A minibinder against a Burkholderiales HIRAN domain protein

We began with an 88-residue minibinder that laid its first and third helices across the strands and loops of a HIRAN domain-containing protein from Burkholderiales.

The target, possibly one domain of the full protein: MEPAAPAVDASIFTLLGGTTIPDRAAIVRAECREGSRVELRRRDASSSHIDVWLECRPRLPLMRAWKMIGHVPEGTAAALLPLADERSTVIAHGTVRTVYAPTGRNEAVVTVEIRPQTQG

The starting binder: MSKEKFKENMRLAAEDFKNEQKKVKKVEVKFEGKPLEVEIELKNGKKYVITEENVEELIEEVAKEVGDYDLARQFGKLVGYVVAKELR

The two are predicted to dock like this:
């Protein structure tokens, strides 16, 4: 029998929605870099929405802050939600692949690579 | 970021846009020694060749056709950003 291909080898790449809202664009501009870590979190237990939280460096080295910067598009959310433990708020982890957040403008474009949680 | 990783990220974004949009048949990113061109082909046969000069106008047409202004506009901004960064 061939080994079952590990589901964890399949990465999902997505554009984030909602990153141009001024509060979020400011966070992206200040904190979001290629390689930054993100967490995908359920908005609530019945939601079809997945919010994306950015790991921001705290001003103090020992403090880490998570700030919401946008959401996963609906089609991608529909693909991810069935793979997640329904008890878990965190759906998946990811890494920022592209960020564009020009100074002086409320424009922010973020793409992330998502690693679905291991089912192993 | 290396140019090859940059190109791969753009190709992945194009595939993501295609997969999110049921009316899109193909999205092709062309880097062949000239400014970035992104070709979007819809299942109804319409084609859009997007460049830095027309991206804001053409992405609005695409958004209208696919019925998803938010994601189409984000994709258009990514295309514009990629072109600007590559030309620097």
């Amino acid at each position: 029998m061939e080994p079952a291909a590990p589901a964890v080898d399949a990465s999902i790449f997505t554009l984030l929605g909602g990153t141009t809202i001024p509060d979020r664009a400011a966070i992206v501009r200040a904190e979001c870099r290629e390689g930054s870590r993100v967490e995908l979190r359920r908005r609530d237990a019945s939601s079809s929405h997945i919010d994306v939280w950015l790991e921001c460096r705290p001003r103090l080295p020992l403090m880490r802050a998570w700030k919401m910067i946008g959401h996963v598009p609906e089609g991608t959310a529909a693909a991810l939600l069935p793979l997640a433990d329904e008890r878990s708020t965190v759906i998946a982890h990811g890494t920022v692949r592209t960020v564009y957040a020009p100074t002086g403008r409320n424009e922010a474009v973020v793409t992330v690579e998502i690693r679905p949680q291991t089912q192993g | 970021m290396s140019k090859e990783k940059f190109k791969e990220n753009m190709r992945l974004a194009a595939e993501d846009f295609k997969n999110e949009q049921k009316k899109v048949k193909k999205v092709e990113v062309k880097f062949e020694g000239k400014p970035l061109e992104v070709e979007i082909e819809l299942k109804n046969g319409k084609k859009y060749v997007i460049t830095e000069e027309n991206v804001e106008e053409l992405i609005e047409e695409v958004a209208k056709e696919v019925g998803d202004y938010d994601l189409a506009r984000q994709f258009g901004k990514l295309v514009g950003y990629v072109v600007a960064k590559e030309l620097r």

Helix 1 ran from target Arg97, past Phe13, to the helical turn at Gly75 and Thr76. Helix 3 covered target Leu15, Val109 and Tyr100. Nothing here was measured: the structures were predicted, and each outcome came from comparing computed interfaces. Every step made replacements in the incumbent, the best binder so far.

The first step was p.Lys5Glu + p.Glu20Tyr. Lys5 sat near the like-charged target Arg97, while Glu20 hydrogen-bonded to the target backbone at Gly75 and Thr76. The variant came out behind in the prediction and could not be placed reliably. Losing those bonds may have outweighed any relief of repulsion.

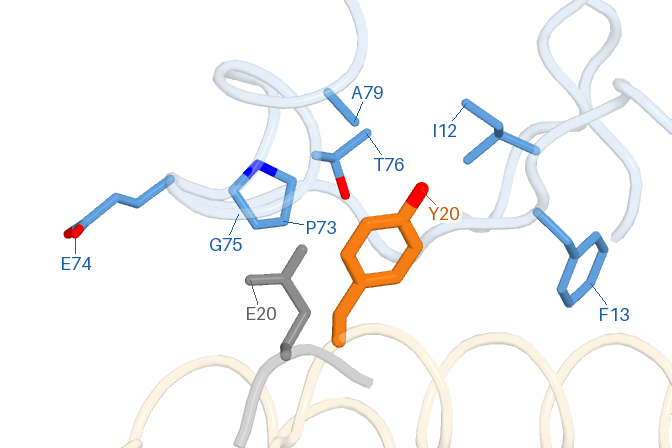
p.Glu20Tyr near target Gly75 and Thr76, with the old side chain gray, the new one orange and target residues blue. Throughout, dashed lines are the polar contacts of just the one model drawn; the text counts only contacts that most of the models share.

Next came p.Lys5His + p.Leu71Ala + p.Tyr81Phe. Lys5 neighboured target Arg97, Leu71 rested on target Leu15 and Pro73, and Tyr81 lay against target Thr98 and Tyr100, bonding to the Val99 backbone. This was a predicted loss, with no dependable arrangement. The smaller alanine or the missing tyrosine hydroxyl could have been responsible.

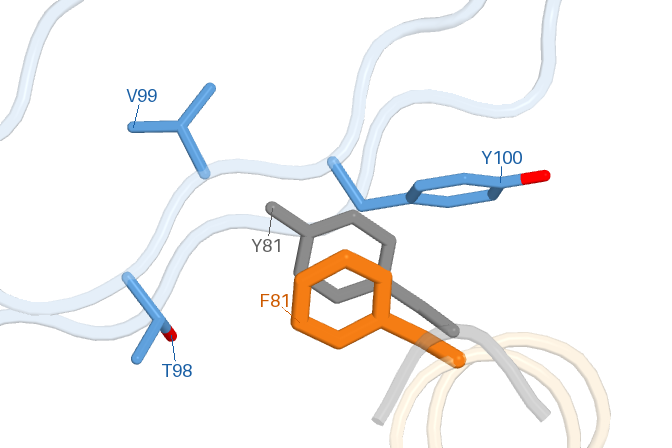
p.Tyr81Phe beside target Thr98, Val99 and Tyr100.

In p.Asn9Leu + p.Tyr81Arg, that tyrosine changed along with an asparagine hydrogen-bonded to target Arg97. The prediction put the pair behind and left its position uncertain. A leucine side chain cannot hydrogen-bond, and arginine may have been a poor substitute for the ring.

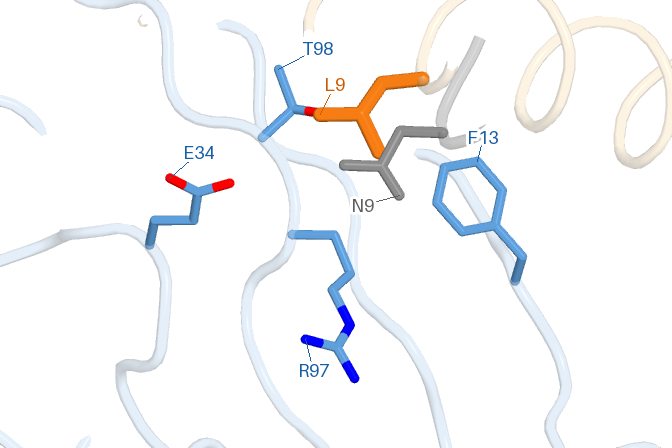
p.Asn9Leu near target Phe13 and Arg97.

The step p.Leu12Phe + p.Glu20His altered the leucine touching target Phe13 and the glutamate at the target's helical turn. It too fell behind in the prediction. No trustworthy contacts emerged, so crowding by the new rings was only a possibility.

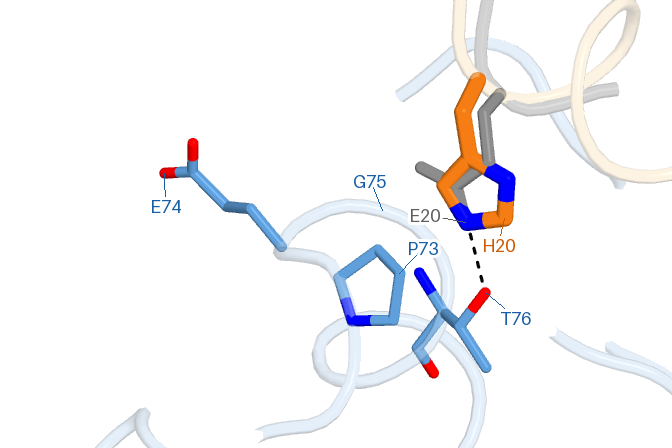
p.Glu20His alongside target Pro73 through Thr76.

With p.Asn9Lys + p.Asp16Ile + p.Glu20Asp, the residues replaced had bonded to target Arg97, the Leu15 backbone and the helical turn, respectively. A predicted loss followed, without a clear docking. Lysine might have repelled target Arg97, and the shorter aspartate might not have reached the turn.

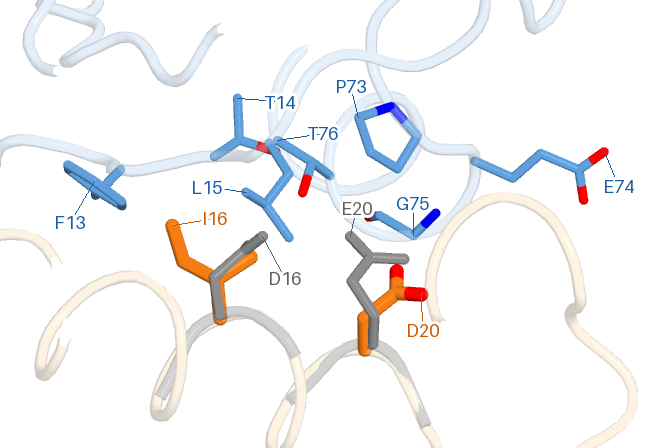
p.Asp16Ile + p.Glu20Asp overlaid on the earlier pose, near target Thr14, Leu15 and Thr76.

Then came p.Lys23Asn + p.Lys77Leu. Lys23, in a loop, had no lasting partner, whereas Lys77 formed a salt bridge with target Glu107 and touched Val109. The design came out behind in the prediction, its placement unresolved. Perhaps leucine offered too little in exchange for the salt bridge.

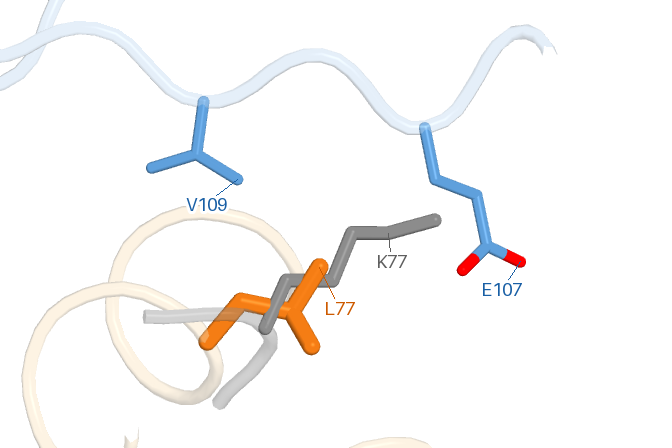
p.Lys77Leu beside target Glu107 and Val109.

The step p.Glu20Gln + p.Phe75Met changed the glutamate at the turn and a ring resting on target Leu15. The result was a predicted loss, again with no reliable geometry. Glutamine keeps glutamate's shape, so charge may have mattered, though the lost ring was an equally possible cause.

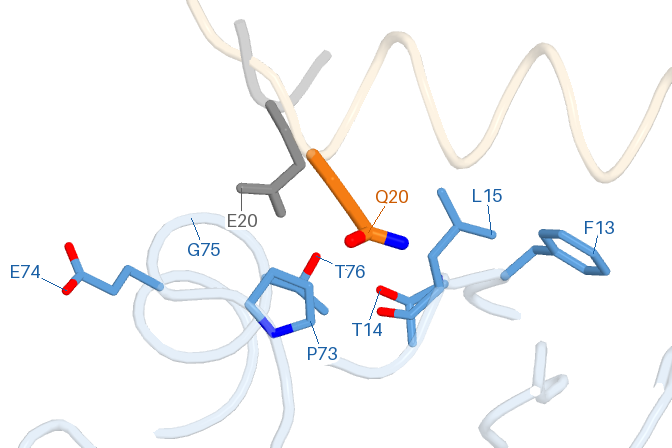
p.Glu20Gln overlaid on the earlier pose, near target Gly75 and Thr76.

Still on the starting design, p.Asp16Glu + p.Lys77Tyr replaced the aspartate contacting target Thr14 and Leu15, and the lysine paired with target Glu107. It came out far ahead in the prediction and became the incumbent. Glu16 kept the old contacts and added hydrogen bonds to target Thr14 and Thr76, while Tyr77 lay across target Thr20, Glu107 and Val109. Longer reach and broader packing plausibly outweighed the lost salt bridge, but neither replacement was tested alone.

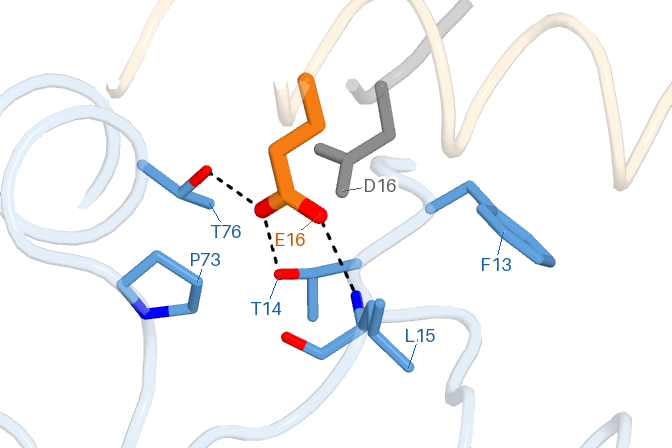
p.Asp16Glu among target Thr14, Leu15 and Thr76.

From there, p.Glu20Leu + p.Phe75Val revisited the residues meeting the target's turn and its Leu15. The predicted loss was large, and the binder found no settled position. Leucine presumably left the turn's backbone without a partner, and valine offered less surface than phenylalanine.

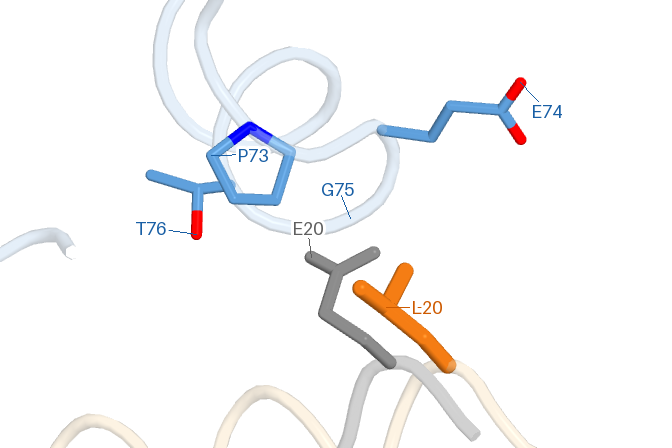
p.Glu20Leu overlaid on the earlier pose, beside target Pro73 through Thr76.

In p.Phe75His + p.Leu78Pro, the old side chains touched target Leu15 and Val109, respectively. This variant landed far behind in the prediction, with no credible placement. Proline probably disturbed helix 3, while histidine made a nonpolar contact more polar.

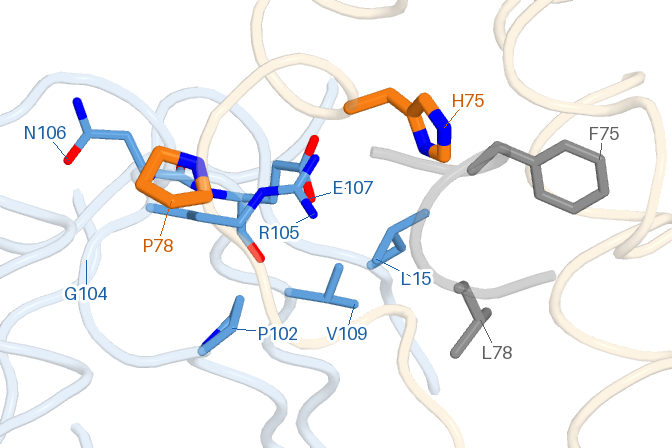
p.Phe75His + p.Leu78Pro overlaid on the earlier pose, near target Leu15 and Val109.

The next step was p.Phe6Leu + p.Asn9Asp. Phe6 had no consistent contact, and in this incumbent Asn9 simply leaned on target Phe13. A large predicted gain carried both replacements forward. Asp9 added a salt bridge to target Arg97 and hydrogen bonds to Thr98 and Thr111, and binder Glu8 also paired with that arginine. Leu6 only grazed target Thr98, so the new charge seemed the likelier contributor, although it was not isolated.

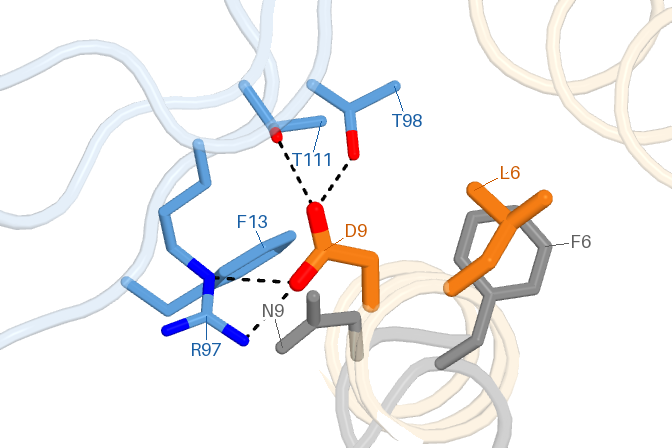
p.Phe6Leu + p.Asn9Asp with target Phe13, Arg97, Thr98 and Thr111.

Then came p.Glu16Leu + p.Glu28Lys + p.Gln74Leu. Glu16 hydrogen-bonded to target Thr14, Leu15 and Thr76, Glu28 had no regular partner, and Gln74 touched target Leu15 and bonded to Thr19. The trio came out ahead in the prediction and became the incumbent. Binder Leu16 settled against target Thr14 and Leu15, and Leu74 against target Gly17, Thr20 and Val109, while binder Phe75 left target Leu15. Burying nonpolar surface may have paid better than hydrogen bonds, for which water competes.

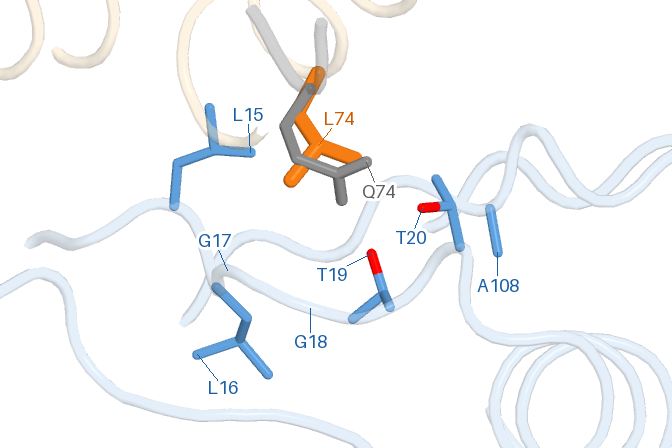
p.Gln74Leu beside the target loop from Leu16 to Thr20.

The step p.Lys5Asn + p.Glu20Arg + p.Tyr81Lys changed a lysine now paired with target Glu34, the glutamate at the turn, and the ring on target Thr98 and Tyr100. The prediction put it far behind and gave no firm arrangement. Backbone amides at the start of a helix favor negative charge, so arginine was probably a poor match there.

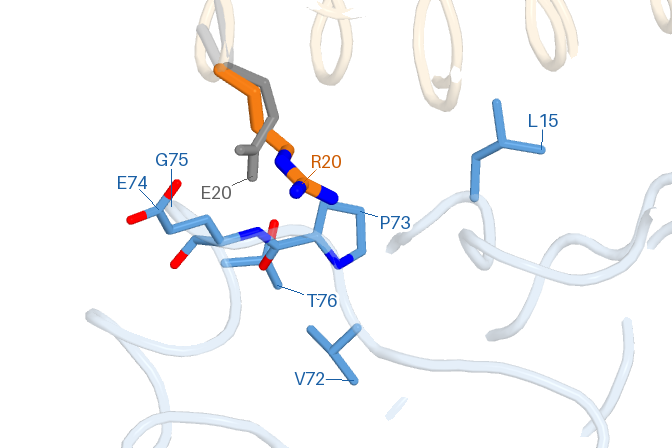
p.Glu20Arg overlaid on the earlier pose, near target Pro73, Gly75 and Thr76.

In p.Asp9Asn + p.Asp70Glu + p.Leu74Gln, Asp9 had been paired with target Arg97, Asp70 met target Gly17, Gly18 and His71, and Leu74 covered target Gly17, Thr20 and Val109. The outcome was a predicted loss. Glu70 kept the same partners, but Asn9 lost the salt bridge and the bond to target Thr111, and Gln74 traded some packing for hydrogen bonds. That pointed tentatively to the two reversions.

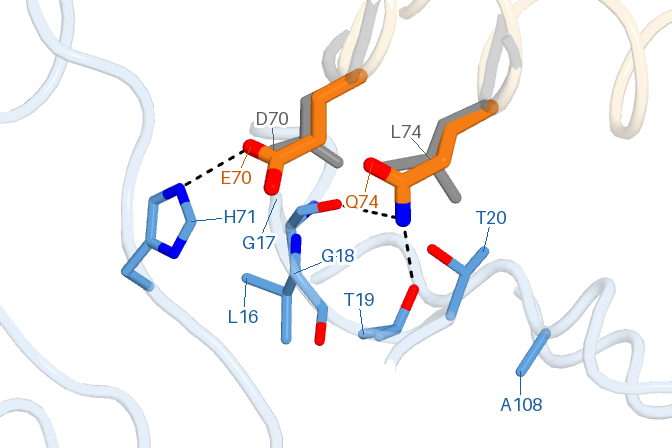
p.Asp70Glu + p.Leu74Gln near target Gly17, Thr19 and His71.

With p.Met1Glu + p.Glu8Asp + p.Glu20Tyr, the outgoing methionine touched target Glu34 and Thr98, Glu8 paired with target Arg97, and Glu20 held the turn. The design came out far behind in the prediction and could not be positioned with confidence. Besides the loss of Glu20, a new acid near target Glu34 may have hurt.

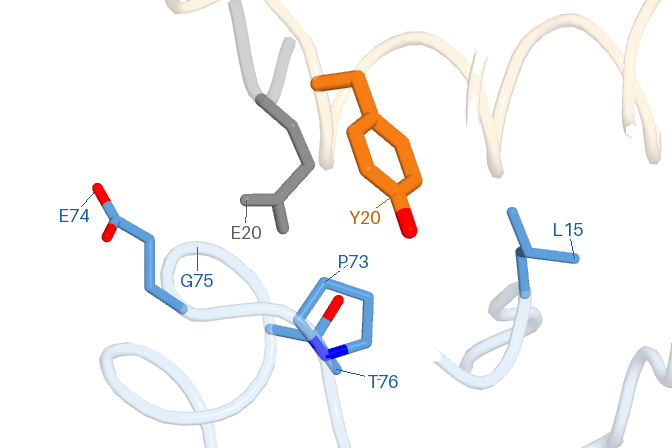
p.Glu20Tyr beside target Leu15 and Pro73 through Thr76.

The step p.Asp9Ser + p.Tyr77Trp replaced the aspartate at target Arg97 and the ring over target Thr20, Glu107 and Val109. It brought a predicted loss. Trp77 additionally reached target Tyr100 and bonded to Glu107, but Ser9 made only a hydrogen bond to target Arg97. Binder Lys5 also lost its salt bridge, and binder Leu71 its packing. These losses apparently outweighed anything the larger ring offered.

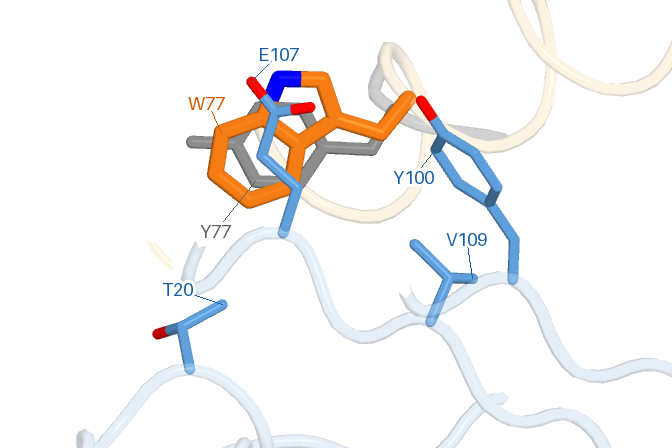
p.Tyr77Trp among target Thr20, Tyr100, Glu107 and Val109.

In p.Lys5Gln + p.Asp70Glu + p.Leu74Arg, Lys5 had paired with target Glu34, while Asp70 and Leu74 lay along the target's Gly17 loop. The predicted loss was large. Gln5 merely brushed target Arg97, Glu70 kept its partners, and Arg74 bonded to target Thr19 and Thr20 but lacked the Val109 contact. Binder Asp9, Leu71 and Tyr77 each lost some contact, suggesting that the interface had shifted, perhaps to accommodate arginine.

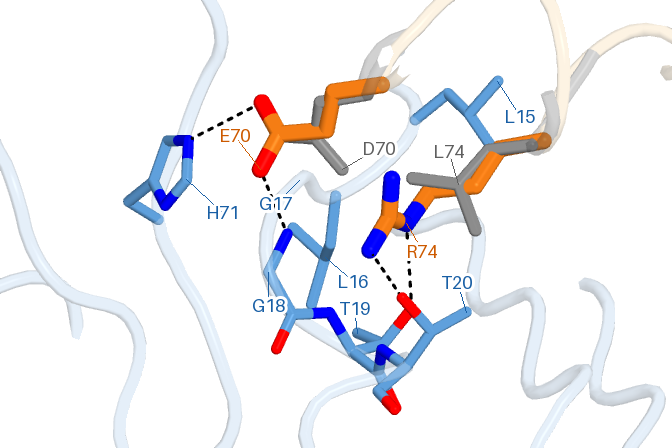
p.Asp70Glu + p.Leu74Arg near target Gly17, Thr19, Thr20 and His71.

The best design overall was therefore p.Phe6Leu + p.Asn9Asp + p.Asp16Leu + p.Glu28Lys + p.Gln74Leu + p.Lys77Tyr. It came out far ahead of the start in the prediction, with a confidently modelled interface.

Its sequence: MSKEKLKEDMRLAAELFKNEQKKVKKVKVKFEGKPLEVEIELKNGKKYVITEENVEELIEEVAKEVGDYDLARLFGYLVGYVVAKELR

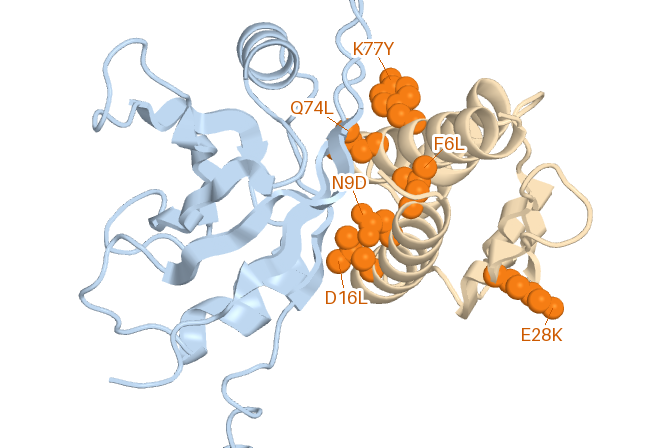
The final complex, with the target pale blue, the binder pale orange and side chains that differ from the start as orange spheres.

So what did this target want? Along helix 1, the predictions favored complementary charges: binder Glu8 and Asp9 at target Arg97, and binder Lys5 at target Glu34. They favored nonpolar side chains in the middle, with binder Leu12, Ala13 and Leu16 over target Phe13 to Leu15, and then binder Glu20 at the helical turn. Every variant lacking Glu20 fell behind, although each carried other replacements too.

Along helix 3, the favored design set Asp70 against the target's glycine loop and His71, leucines 71, 74 and 78 across the target's Leu15 to Val109 surface, Tyr77 over target Thr20 and Glu107, and Tyr81 on target Tyr100. With the caution that replacements always came in groups, the predictions argued against removing the acids at binder positions 9 and 20, putting polar residues at 74 or basic ones at 81, and placing proline in helix 3. Extra hydrogen bonds at one position were no guarantee of a predicted gain.